# Designing a nanobody against a clostridial IS110-like transposase protein

The target is a transposase IS110-like N-terminal domain-containing protein from Clostridia.

Target sequence: MNAVGIDVSKGKSMVAALRPFGEIVAKPFEVPHTSSGFHQLVDQLSSLDGSTRIIMEHTGRYYEPMARWLSDSGFFVSTVNPKLIKDYGNNTLRKVKTDKADSVKIARYALDNWQDLRQYTSMDIIRNQLKIMNHQFSFYMK

Starting nanobody, numbered sequentially along the chain: DVQLQESGGGLVQAGGSLRLSCAASGSILALFLLGWWRQAPGKEREFVARINRRGKTGLADSVKGRFTISIDSAENTLALQMNRLKPEDTAVYYCFAIGDGIYWGQGTQVTVSS

Backbone model:
């Protein structure tokens, strides 16, 4: 079980990967929202052994192109309510202060809630198409 | 820019095997990721298998141990070997590839009769 937590921001994301027992598969690293950044991310994720799930918060508008691109690349992607991530952090008594730590918190949430993760689906893709963010989609396709 | 064409679909009895192929226009070795998706009638398209440039594979849990994905660089093709087929494997199977963009084939029908 590989939980990949992605903390999406404007123009970049922080990515961490964890396994059970607190094993760090990938320490937090930055992915620029460029074609080369996304290709490098796919290379790293496709090299992981075992079941892999990618988790990000569905807040703002910056997560949707990432969620769609990774889903189209054949990964299990789940988008979760930011409140669940916030409440999870409060219950564990760990307060994370950086983008690197936020990606780890998201990945840890995913490990603890693995069975409840809902896959980002074609209904979510249709919702994104209705919003029409062509320049962001073209950006990821370049 | 990259054109993908699937072949090898057909009708097969449950427990049988099929081998799908995907031919690419241009060098398949120039692609970062290749794989297969499938879509059954009235259902969402679902991931089946992927393979990266280093030959590392990933399979959906529903097909692990039954399906094998591979690249034949000499023939410039992507293959999906499907064994112990079940009626729930009935779908249109799509080849996909990631290069300078995401590319899809037109699909090939696989029908598994009980």

Every structure and binding outcome here is a prediction from computer modeling, not a measurement.

## CDR3 and the neighboring loops

Problem: Is F96W/G99R/I102L worth synthesizing if the goal is tighter binding?

Solution: Probably not; predicted binding looks unchanged. In the starting CDR3, F96 rests against target S73, the G99 backbone hydrogen-bonds to target H39, and I102 lies against target W69 and D72. The mutant cannot be placed reliably, so its contacts offer no explanation. The start remains the running best.

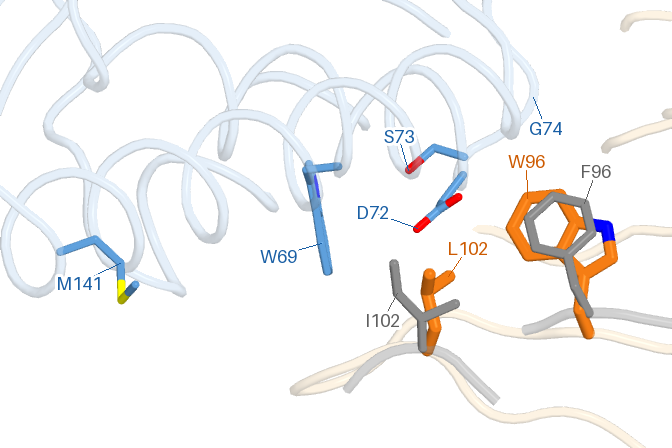
I102L and F96W near target W69, D72 and S73, with old side chains gray, new ones orange and target residues blue. Each close-up shows one of several predicted models, with close polar atoms joined by dashes; a bond that most other predictions lack is treated as absent in the text.

Problem: Before F32H/G99D/I102T goes on the order sheet, is it predicted to hurt binding?

Solution: No, it is predicted to help, and it becomes the running best. In CDR1, H32 keeps the phenylalanine's contact with target H39 and adds a hydrogen bond to it. D99 preserves the backbone bond to that same histidine. T102 hydrogen-bonds to target D72, which isoleucine could only lean on.

The pose also shifts: binder R50 gains bonds to target S46 and the S73 backbone, N52 trades target S46 and S47 for D43, and R54 loses its bond to target S47. Better polar pairing may explain the gain, but this design cannot credit any one mutation.

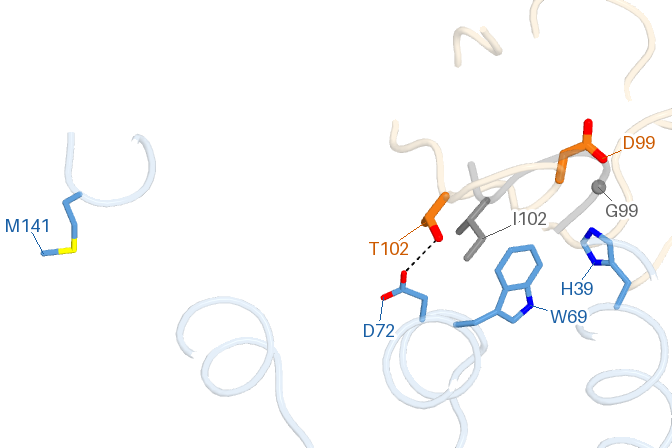
I102T and G99D near target H39, W69 and D72.

Problem: Which prediction fits F96P: stronger binder, weaker binder or no change?

Solution: A much weaker predicted binder, with no dependable pose. F96, at the base of CDR3, now only grazes target D72, so lost contact seems an insufficient reason. Proline may instead distort the strand supporting the loop. F96 stays.

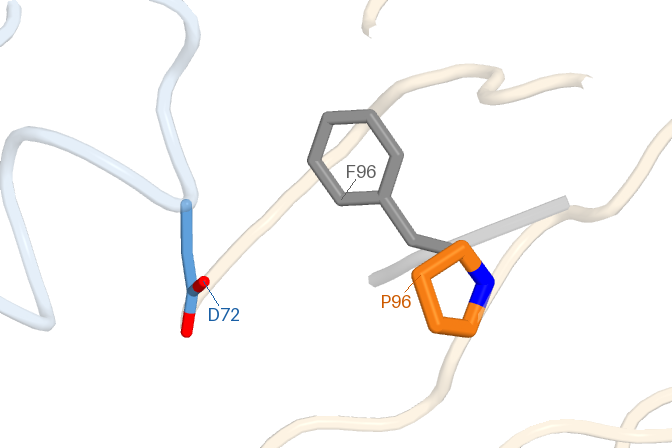
F96P near target D72.

Problem: Would R50D be worth making for tighter binding?

Solution: No, it is predicted to bind far worse. R50 in CDR2 hydrogen-bonds to target S46 and the S73 backbone while lying against F75. The mutant has no trustworthy pose, but aspartate is short and its side chain lacks hydrogen-bond donors, so it probably cannot do these jobs. R50 stays.

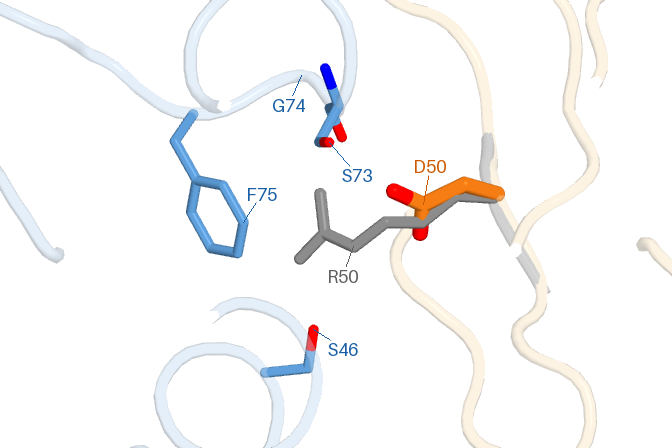
R50D laid onto the earlier design's pose, near target S46, S73 and F75.

Problem: Before ordering I98T, should we expect it to hurt binding?

Solution: Yes, predicted binding suffers. I98 in CDR3 nestles against target H39, W69, D72 and S73, whereas the smaller, polar threonine only brushes H39 and W69. Binder F96 gains contact with target S73, but three links disappear: binder R50 to the target S73 backbone, R54 to target D43, and T102 to target D72. Isoleucine's fit seems to steady the wider interface, and it is kept.

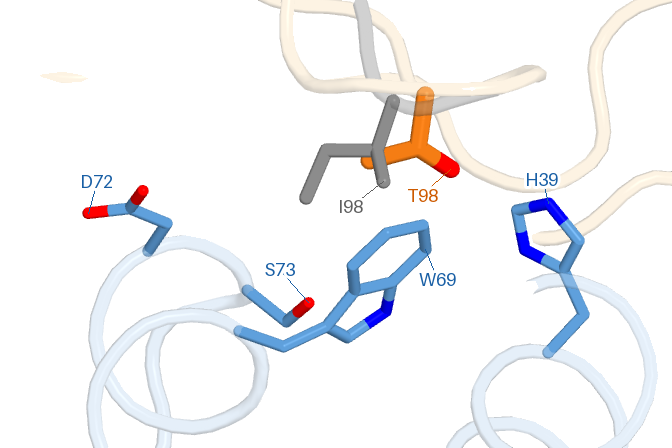
I98T near target H39, W69, D72 and S73.

Problem: Sort H32F/I98L/T102D by prediction: stronger, weaker or unchanged?

Solution: Much weaker in the model, with no reliable placement. Phenylalanine cannot make H32's hydrogen bond to target H39, leucine reshapes the packing at binder position 98, and D102 could put a negative charge beside target D72. Any of these might be responsible, and none is carried forward.

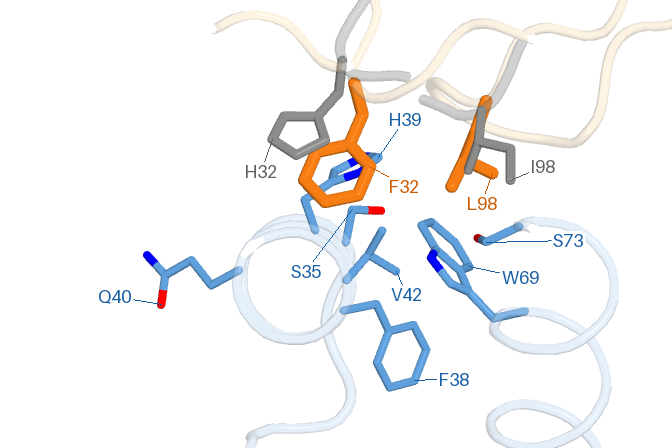
I98L and H32F laid onto the earlier design's pose, near target H39, V42, W69 and S73.

Problem: Is T102I worth synthesizing in pursuit of tighter binding?

Solution: No, it is expected to bind worse. T102 both touches and hydrogen-bonds to target D72, and restoring the original isoleucine removes the hydroxyl that makes this bond. The new pose is uncertain, but this single reversal suggests that threonine contributes in the running best, so it stays.

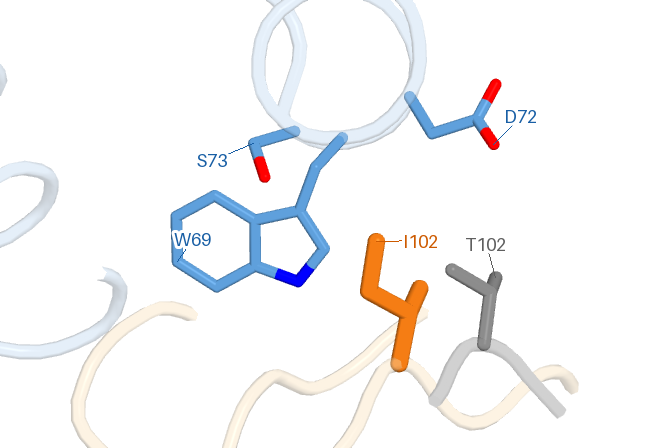
T102I near target W69, D72 and S73.

## CDR2 and the target helix around D43

Problem: Before K56Q joins the order, does the model say it hurts binding?

Solution: No, it brings a large predicted gain and becomes the running best. K56 only skims target S46 and S47, and glutamine skims those two plus D43. Binder R50 even loses its bond to target S46. The mutation swaps a positive side chain for a shorter, neutral one, but the contacts do not explain so large an effect.

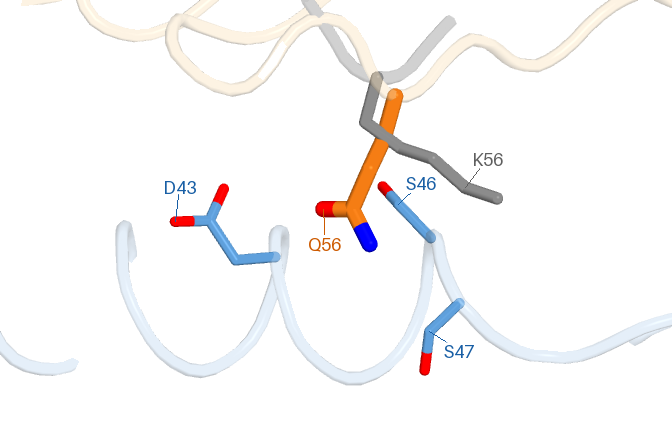
K56Q near target D43, S46 and S47.

Problem: Does N52L belong with the predicted stronger binders, the weaker ones or the unchanged?

Solution: It is a stronger predicted binder and the new running best. N52 hydrogen-bonds to target D43, while leucine sits lightly against target V42, D43 and S46. Elsewhere, binder H32 takes over contact with target V42 from L33, framework E44 touches and hydrogen-bonds to target T121, and T102 loses its packing against target D72.

The asparagine's bond is evidently dispensable. The gain may come from these small rearrangements, or from placing a nonpolar side chain near the target's valine.

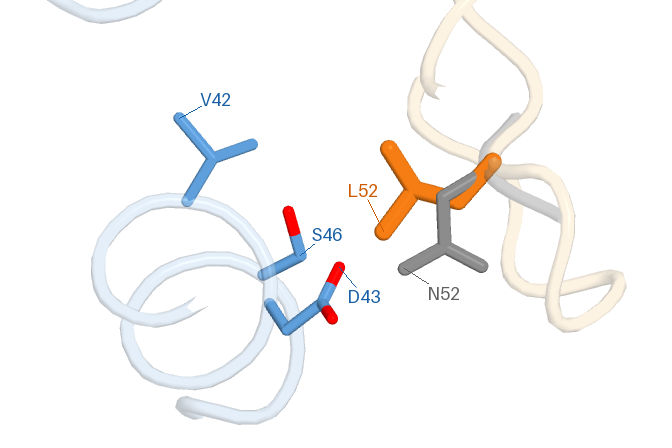
N52L near target V42, D43 and S46.

## CDR3 and the target patch around W69 and D72

Problem: For tighter binding, does I98F merit synthesis?

Solution: No, predicted binding is far worse. I98 now fits against target W69, D72 and S73. Phenylalanine keeps W69 and reaches H39 but gives up the other two. Binder T102 also loses its bond to target D72, and H32 its contact with target V42. With both smaller threonine and larger phenylalanine faring worse, the site seems to select for shape as well as hydrophobicity. I98 stays.

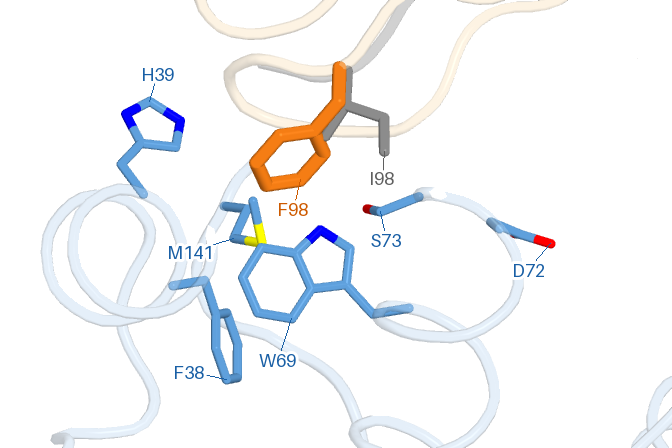
I98F near target H39, W69, D72 and S73.

Problem: Before T102N is ordered, is any harm to binding predicted?

Solution: Yes, modeled binding suffers. Asparagine hydrogen-bonds to target D72 just as threonine does, but the binder's framework W37 loses its bond to the D72 backbone. A donor alone is apparently not enough: threonine's compact shape may let both bonds coexist. T102 stays.

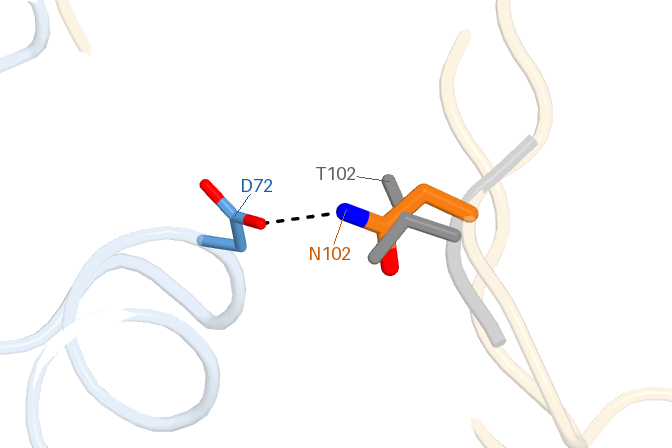
T102N near target D72.

## The CDR2 side of the interface

Problem: Which bin does the model give R54I: stronger, weaker or no change?

Solution: Essentially no predicted change. R54's salt bridge with target D43 gives way to simple packing against that residue. Binder L52 also settles against target D43, R50 regains its bond to target S46, and T102 packs against target D72 again. These gains may offset the lost charge pair. The running best keeps R54.

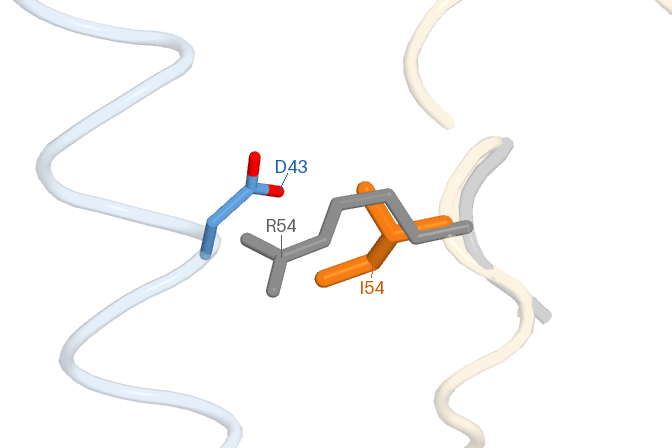
R54I near target D43.

Problem: Is R54K worth making if tighter binding is the aim?

Solution: Probably not; computed binding is about the same. Lysine preserves the salt bridge with target D43 and packs against it, while binder T102 regains packing against target D72. Since isoleucine performs similarly, position 54 looks tolerant of quite different chemistry. R54 stays.

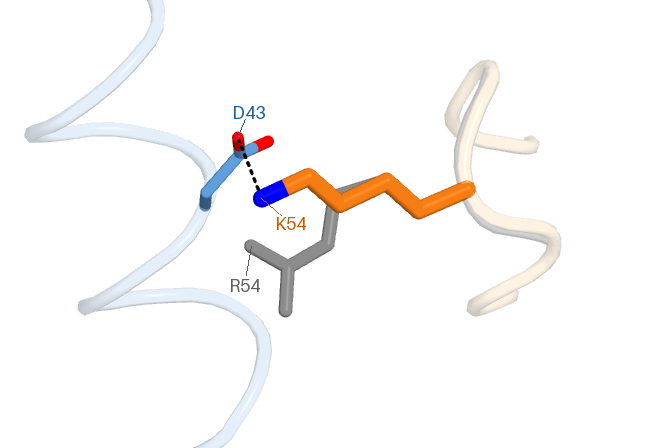
R54K near target D43.

Problem: Before R50S/L52V/R53F goes on the sheet, should we expect it to hurt binding?

Solution: Yes, predicted binding suffers badly, and no convincing pose emerges. In the running best, R50 bonds to the target S73 backbone and lies against F75. Binder L52 lightly touches target V42, D43 and S46, and R53 grazes target H39. Losing R50 is a plausible cause given R50D, but the three mutations are not separated here. All are dropped.

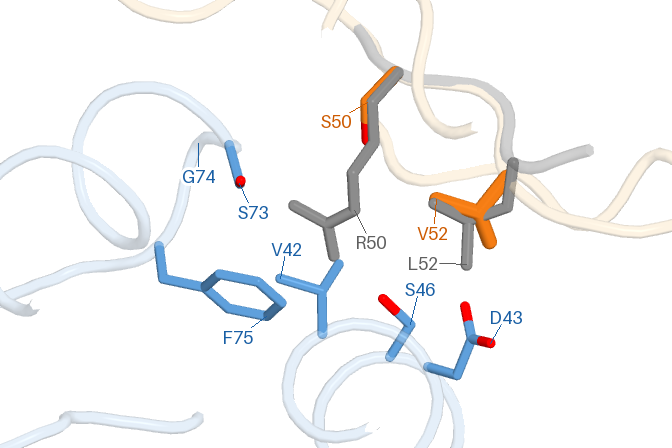
L52V and R50S laid onto the earlier design's pose, near target V42, D43, S46, S73 and F75.

Problem: Sort R50Y into one predicted bin: stronger, weaker or unchanged.

Solution: A much weaker predicted binder, again without a reliable pose. Tyrosine could in principle pack against target F75 and donate a hydrogen bond, but its rigid ring may not reach the S73 backbone as arginine does. Arginine's flexible length and charged tip seem hard to replace, and R50 stays.

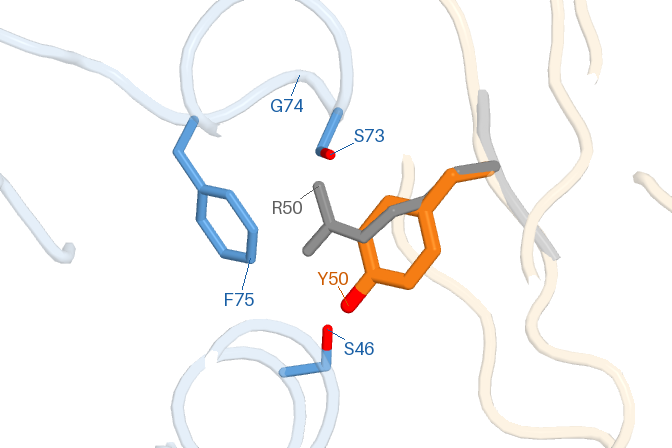
R50Y laid onto the earlier design's pose, near target S46, S73 and F75.

## The whole interface

The best design overall carries F32H/N52L/K56Q/G99D/I102T. It is predicted to bind far better than the start, with a confidently modeled interface.

Final sequence: DVQLQESGGGLVQAGGSLRLSCAASGSILALHLLGWWRQAPGKEREFVARILRRGQTGLADSVKGRFTISIDSAENTLALQMNRLKPEDTAVYYCFAIDDGTYWGQGTQVTVSS

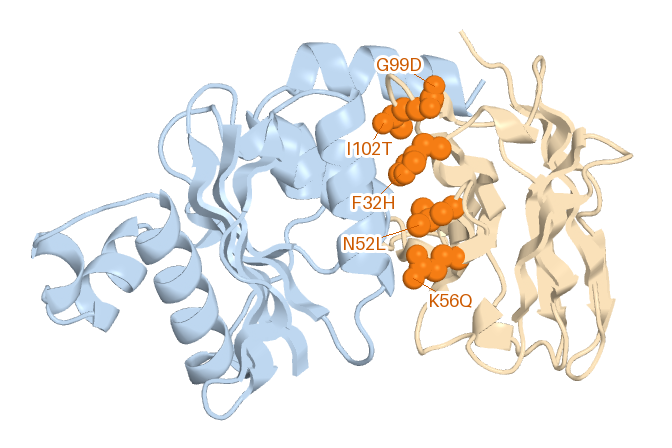
The final complex, with the target pale blue, the binder pale orange and side chains that differ from the start as orange spheres.

The predictions favor three binder residues at the target's W69 to F75 stretch. R50 reaches the S73 backbone and F75, I98 fits against W69, D72 and S73, and T102 offers D72 a compact hydrogen-bond donor. Binder L33, W37 and F47 add packing along this stretch, and E44 bonds to target T121, though none of these four was varied.

Along the target's H39 to S47 helix, the predictions favor neutral Q56 and nonpolar L52, while position 54 accepts arginine, lysine or isoleucine. Binder H32 bonds to the target H39 backbone and to D43, and D99 bonds through its own backbone to target H39, but neither was tested alone.

The predictions argue against replacing R50, putting proline at 96, using a smaller polar or bulky aromatic residue at 98, and exchanging T102 for isoleucine or asparagine.